# Tuning a minibinder against a fungal FAS1 domain

The target is the FAS1 domain of aurofusarin biosynthesis cluster protein S from Gibberella zeae.

Target sequence: PNSTAHALRTRPELSKLRRGLEATKLSESIYDTNAHVSQTIFAPTNAAFDRLGKTATKFLFSHGGRPYLRALLKYHVVANKTLFSDSYWPHGGAKLMDLSLIPNKDSHQFDLPTLHNNLTLQVESRKIHKKWHLNVLKDQVAEGKSHDSIPVSMPDVILMDGVMHFIDSIL

Starting minibinder, 72 residues: SSLTRELTEPELSLFKSLVKSFPSPEAFLASIERYVRNAAKEIEREPDEGLEEDLVLARSFVEYFEKEYLGQ

Folding the sequences together gives this model.
């Protein structure tokens, strides 16, 4: 498995994320394997930034926009928990929840604490035709049946200290 | 006028994400209002077309916030 720093350096589709993490100094903790037991990163691709548009992206990467970029990026990172599409370690590596072993339940929702202390990220793992798919729930669901979700475009990218899932939208 | 504009759909989505990523909507408003004041002051010192565009976006975030979070 690659380190987080190596994965970000060598994958061209993550170049804006890498620039953002370095510009905001979040790289100092995210690249440091001693800063966390494990981590789960929902990595916005360059396509995710492109969808914001040129003006919003420029603003976020400007000097004055940096605090907003930092706050936004913190929401994409879950420290000390490892969520794969089909399994979950809620206490670092201490206890495994293997979703395939839970009978008659093909949909699982997790509230994950992000690097932003007061914010959680809602993630759904759903089995469709014997394959597990991850979706990040973007907006709060007011009543039951409709909500925006962001599918993970490339799940389960294994890191030396966790897992990365690519998304093509900013959370 | 050139002081604000309509937010695009992706910019509105970004706005919602930013508000969510602050401890409260009020904390976001205080932060973005401070940005607006500082950017306007810097543009007076040294005009910058890129910063002017950023300022229009930030002012538009404030306008949207006031309309949707405070005007209701």
């Amino acid at each position: 498995p690659n380190s987080t720093a190596h994965a970000l350096r060598t994958r061209p589709e993550l170049s804006k994320l890498r620039r953002g993490l370095e510009a905001t100094k979040l790289s100092e903790s995210i690249y440091d394997t001693n800063a966390h037991v494990s981590q789960t990163i929902f990595a916005p691709t360059n396509a995710a930034f492109d969808r914001l548009g040129k003006t919003a992206t420029k603003f976020l990467f400007s000097h004055g926009g940096r605090p907003y970029l930092r706050a936004l990026l913190k929401y994409h990172v879950v420290a000390n928990k490892t969520l794969f599409s089909d399994s979950y370690w809620p206490h670092g590596g201490a206890k495994l929840m293997d979703l395939s072993l839970i009978p008659n339940k093909d949909s699982h929702q997790f509230d994950l604490p992000t690097l932003h202390n007061n914010l959680t990220l809602q993630v759904e793992s759903r089995k469709i035709h014997k394959k597990w798919h991850l979706n990040v729930l973007k907006d709060q669901v007011a009543e039951g049946k409709s909500h925006d979700s962001i599918p993970v475009s490339m799940p389960d990218v294994i890191l030396m200290d966790g897992v990365m899932h690519f998304i093509d939208s900013i959370l | 006028s050139s002081l604000t504009r309509e937010l695009t759909e992706p910019e509105l989505s970004l706005f919602k994400s930013l508000v969510k990523s602050f401890p409260s909507p009020e904390a976001f408003l205080a932060s973005i209002e401070r940005y607006v004041r500082n950017a306007a002051k810097e543009i007076e010192r040294e005009p910058d077309e890129g910063l002017e565009e950023d300022l229009v976006l930030a002012r538009s975030f404030v306008e949207y916030f006031e309309k949707e979070y405070l005007g209701q």

The site is largely helical. The binder's first helix runs from target Arg51 and Leu52, across Leu60 and Leu72, to Tyr75, Lys138 and Leu171. The following loop and second helix surround target Tyr68, while the third helix meets target Thr55, Ala56, Lys58 and Phe59.

All structures and outcomes here are computed, not measured, and real binding may differ. Each round changes binder residues in the current lead, initially the starting design.

## Around target Tyr68 and Tyr75

Round 1 changes Arg5 to Leu, Phe22 to Asn and Glu53 to Asn. Computed binding goes down sharply. In the lead, Phe22 rests against target Tyr68 and Glu53 pairs with target Lys58. The variant cannot be placed reliably, so its contacts are unknown.

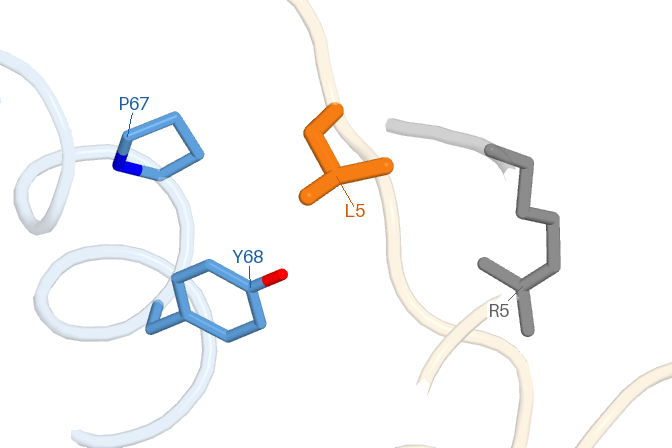
Arg5 to Leu near target Pro67 and Tyr68, with the old binder overlaid on the new pose, the old side chain gray, the new one orange and target residues blue. Each close-up shows one of several predicted models, with close polar atoms joined by dashes; a bond that most other predictions lack is treated as absent in the text.

Round 2 combines Glu11 to Gln, Lys20 to Trp and Ile32 to Met, and scores far below the lead. Trp20 trades a hydrogen bond to the target's Lys138 backbone for bonds to its Tyr75 and Asp139. Met32 still holds target Tyr68, but binder Phe28 loses that ring and binder Pro10 leaves target Arg51. New contacts may not repay losses elsewhere.

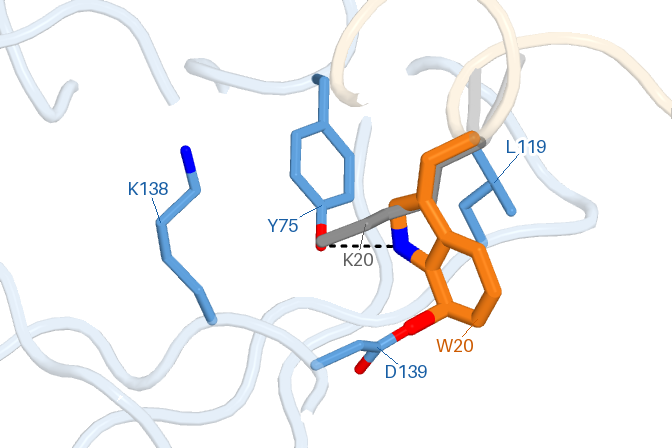
Lys20 to Trp beside target Tyr75, Leu119, Lys138 and Asp139.

In round 3, Phe22 to Met and Tyr35 to Asn leave predicted binding about level, and the lead stays. Met22 gives up target Tyr68, while Asn35 retains target Phe59 and hydrogen-bonds to the backbone of target Gly64. Neither binder ring appears indispensable in this combination.

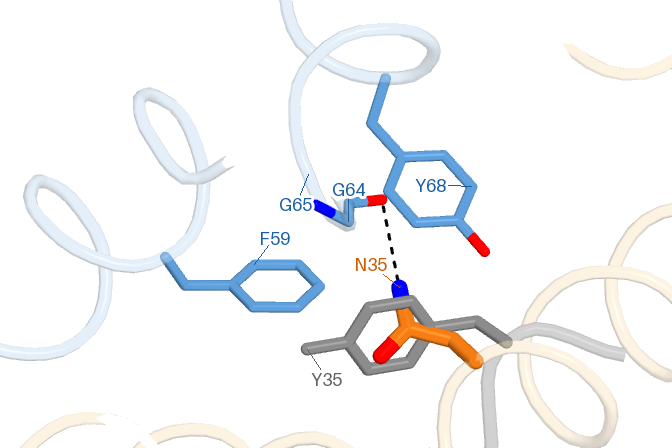
Tyr35 to Asn with target Phe59, Gly64, Gly65 and Tyr68.

Round 4 brings Leu18 to Val, Phe22 to Leu and Phe28 to Tyr, which are predicted to impair binding severely. No dependable complex emerges. All three original side chains touch target Tyr68, so shrinking two and adding a hydroxyl to the third may disrupt its hydrophobic enclosure.

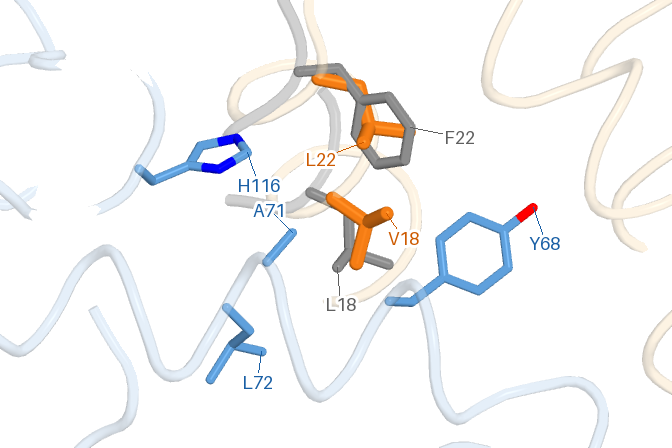
Phe22 to Leu and Leu18 to Val near target Tyr68, Ala71, Leu72 and His116.

Round 5, Phe22 to Trp with Glu53 to Trp, scores about even with the lead and is not kept. Trp22 spreads over target Pro67, Tyr68 and Ala71, while position 53 loses its salt bridge to target Lys58 and binder Lys20 loses its contacts. The gains and losses may cancel.

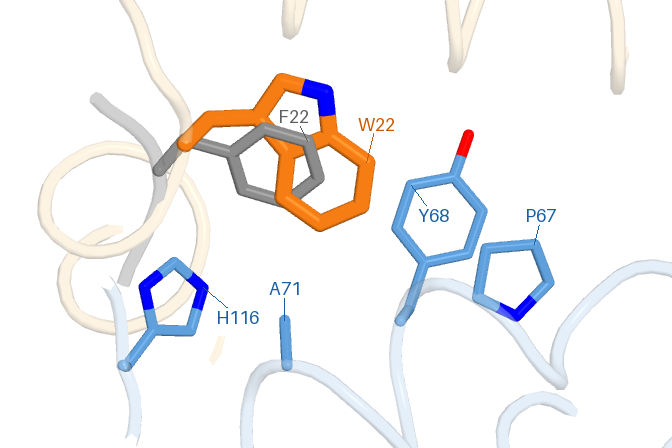
Phe22 to Trp with target Pro67, Tyr68, Ala71 and His116.

## The target's Thr55 to Phe59 patch and its surroundings

Round 6 changes only Leu57 to Phe. It comes out slightly ahead in the prediction and becomes the current lead. Both side chains lie against target Thr55, Ala56 and Phe59, but the broader aromatic ring plausibly covers this mostly nonpolar patch more fully.

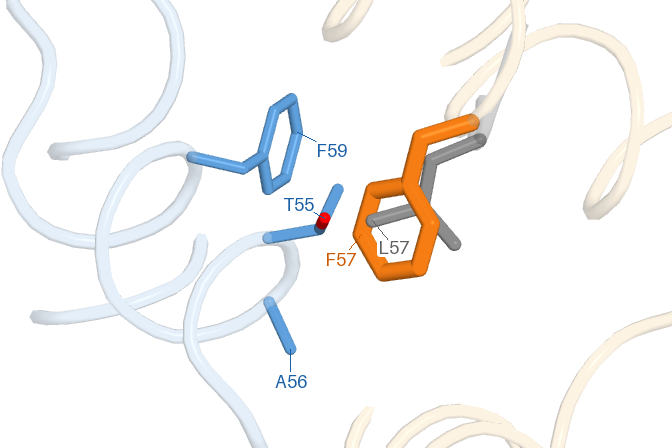
Leu57 to Phe facing target Thr55, Ala56 and Phe59.

Arg5 to Thr, Tyr35 to Met and Glu53 to Lys make up round 7, and computed binding falls steeply. Met35 keeps the tyrosine's partners and Thr5 loses only a glancing contact, but position 53 lets go of target Thr55 and Lys58. Since Trp was tolerated there, repulsion from target Lys58 is a likelier cause than the missing salt bridge alone.

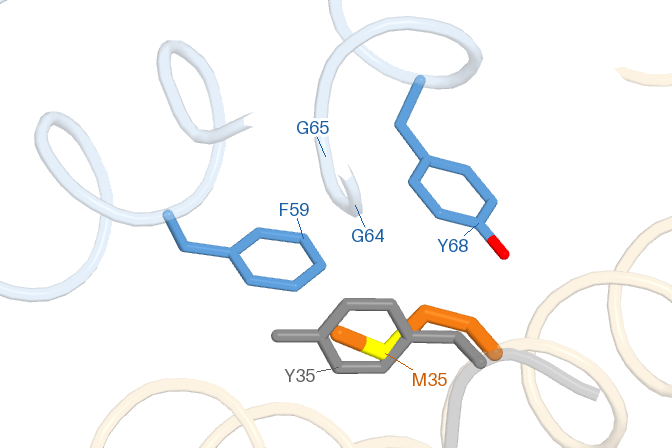
Tyr35 to Met near target Phe59, Gly64, Gly65 and Tyr68.

Round 8 tries Pro10 to Tyr, Lys16 to His, Phe28 to Tyr and Phe57 to Lys, and scores far below the lead. Pro10, Phe28 and Phe57 normally meet target Leu52, Tyr68 and Phe59, respectively. A charge at position 57 may suit its patch poorly, but the variant's placement is too uncertain to tell.

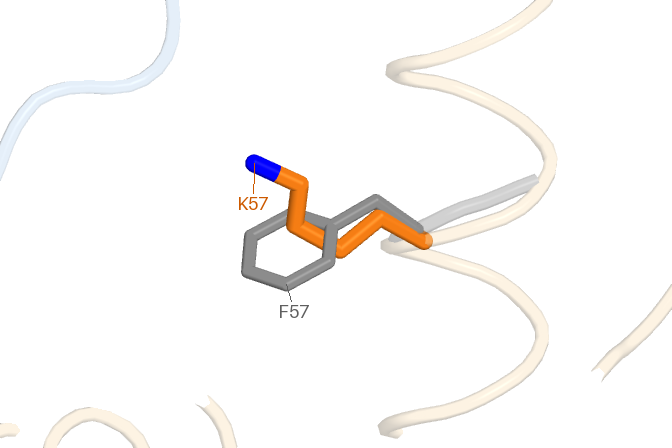
Phe57 to Lys, with the old binder overlaid on the new pose and no target residue near enough to draw.

Round 9 takes Glu11 to Trp, which is predicted to diminish binding greatly. Glu11 only grazes target Leu52, Thr55 and Ala56, yet with Trp the model finds no convincing arrangement. Bulk alone may not be the reason, because the variant carrying the smaller Gln also fell behind.

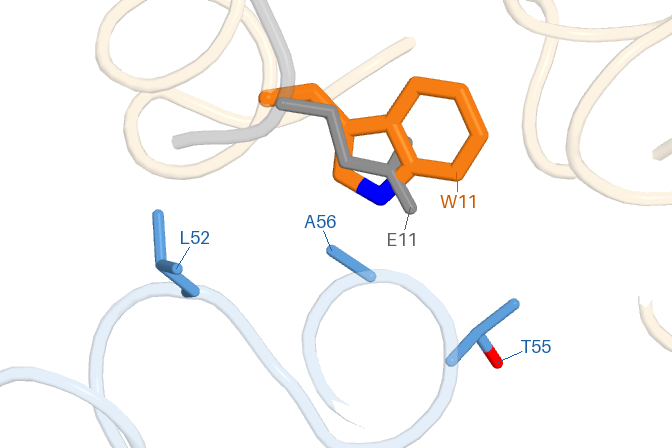
Glu11 to Trp beside target Leu52, Thr55 and Ala56.

With Phe22 to Ser, Pro23 to Arg and Tyr35 to Ile, round 10 comes out far behind in the prediction. Ser22 hardly reaches target Tyr68, Arg23 finds no lasting partner, and Ile35 still meets target Phe59 and Gly64. Binder Ser17, Ser21 and Ser31 all lose hydrogen bonds, suggesting a shift in how the binder sits.

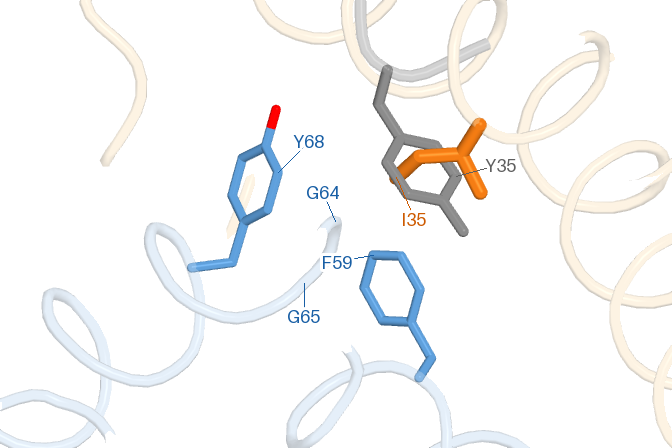
Tyr35 to Ile with target Phe59, Gly64, Gly65 and Tyr68.

## The edge near target Asp139 and positions beyond it

Round 11 changes Lys20 to Arg, Phe22 to Tyr and Tyr64 to Ser. The set is predicted to improve binding slightly and is carried forward. Lys20 bonded to the backbone of target Lys138, whereas Arg20 lies against target Tyr75, pairs with Asp139 and bonds to the Leu171 backbone. Its flat, charged tip may suit this mixed surface, though its contribution is not isolated. Tyr22 stays on target Tyr68, and Ser64 is off the interface.

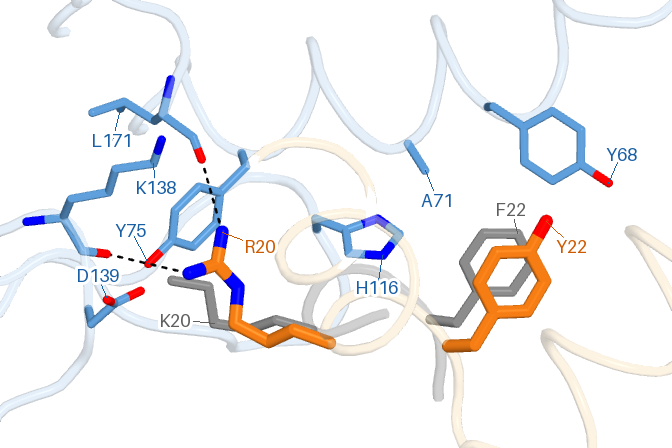
Lys20 to Arg and Phe22 to Tyr among target Tyr68, Tyr75, Asp139 and Leu171.

Round 12 introduces Ser2 to Val, Leu3 to Glu, Lys16 to Arg and Phe61 to Leu. Computed binding hardly moves, so the lead stands. Arg16 brushes target Asp139, and the other positions have no persistent contact before or after.

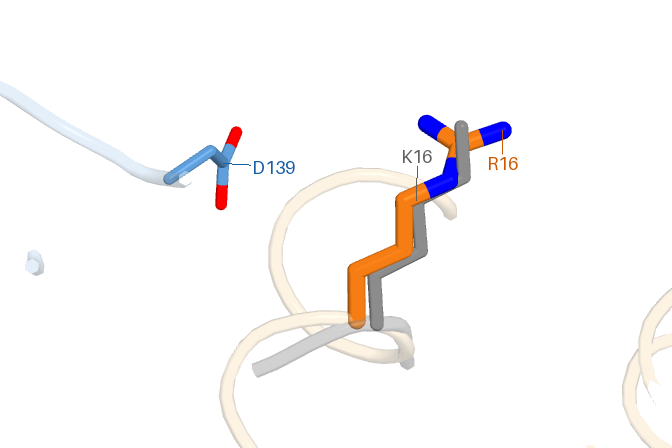
Lys16 to Arg near target Asp139.

Round 13 repeats Leu3 to Glu and Lys16 to Arg, now with Arg5 to Phe and Phe65 to Tyr. It scores slightly above the lead and replaces it. Phe5 skims target Thr55 as Arg did, and Arg16 just reaches target Gln140 and Ala142. These faint contacts do not explain the gain.

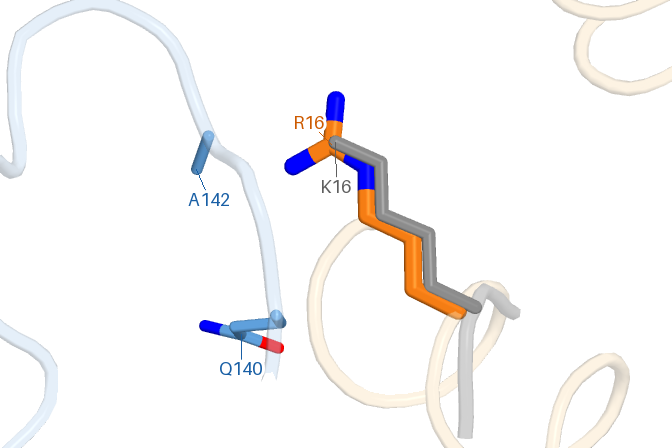
Lys16 to Arg near target Gln140 and Ala142.

Round 14 revisits Ser2 to Val and Phe61 to Leu, which are predicted to boost binding a little and join the current lead. Neither position engages the target before or after, so any effect is presumably indirect.

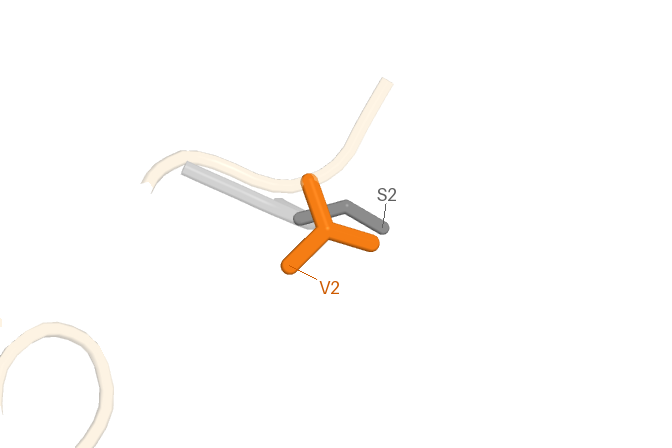
Ser2 to Val, with no target residue close enough to show.

## Contacts with target Tyr75 and Phe59

Round 15 combines Arg20 to Lys, Asp54 to Asn and Phe57 to Leu, and computed binding goes down heavily. Lys20 engages target Tyr75 and Asp139 but loses Leu119 and Leu171. Asn54 exchanges the salt bridge to target Lys58 for a hydrogen bond to target Ser62, and Leu57 misses target Ala56. The two reversals undo parts of only slight gains, which points tentatively to the lost charge of Asp54.

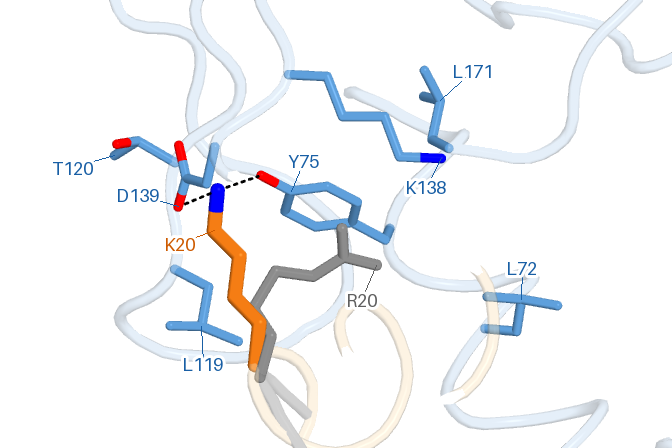
Arg20 to Lys with target Tyr75, Leu119, Asp139 and Leu171.

Round 16 tests Tyr35 to Ile alone, and it scores far below the lead. Ile35 keeps target Gly64 but exchanges target Phe59 for Tyr68, while binder Arg20 and Ser21 lose hydrogen bonds to target Leu171 and His116. Ile retained target Phe59 in round 10 and that variant also fell behind, so a wider disturbance from its branched shape seems plausible.

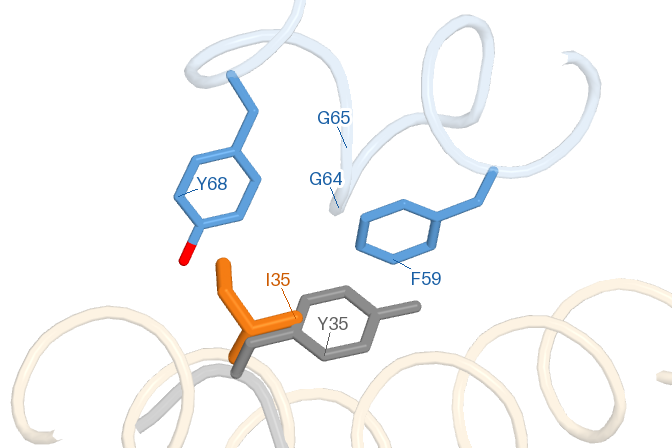
Tyr35 to Ile beside target Phe59, Gly64, Gly65 and Tyr68.

## The interface as a whole

The best design is the lead from round 14, which scores far above the start. It carries Val2, Glu3, Phe5, Arg16, Arg20, Tyr22, Phe57, Leu61, Ser64 and Tyr65, and its interface is predicted with confidence.

Final sequence: SVETFELTEPELSLFRSLVRSYPSPEAFLASIERYVRNAAKEIEREPDEGLEEDLVFARSLVESYEKEYLGQ

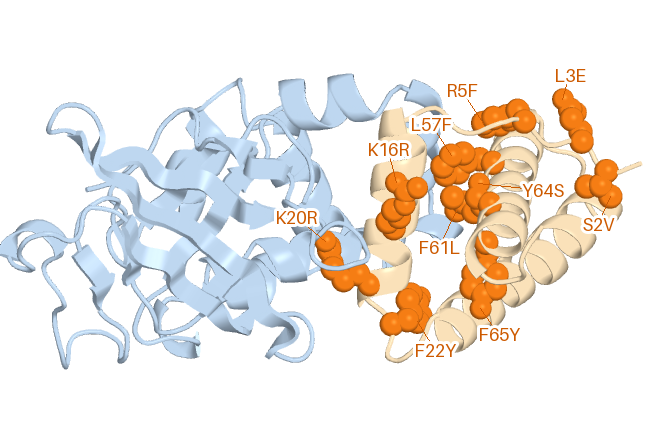
The final complex, with the target pale blue, the binder pale orange and side chains that differ from the start as orange spheres.

The predictions favor a binder that encloses target Tyr68 with hydrophobic Leu18, Phe28 and Ile32, alongside a large side chain at position 22. On the target's Phe59 patch, they slightly prefer Phe to Leu at binder position 57 and strongly prefer Tyr to Ile at position 35, both shown by single changes. Combined changes suggest keeping Arg20 against target Tyr75 and an acidic Asp54 opposite target Lys58. Binder Leu14 and the hydrogen-bonding serines 13, 17, 21 and 31 also support the modelled interface, though none was varied.

The predictions argue against Trp at binder position 11 and Ile at 35. Less certainly, they disfavor small polar residues at 22, Tyr at 28, and Lys at 53 or 57.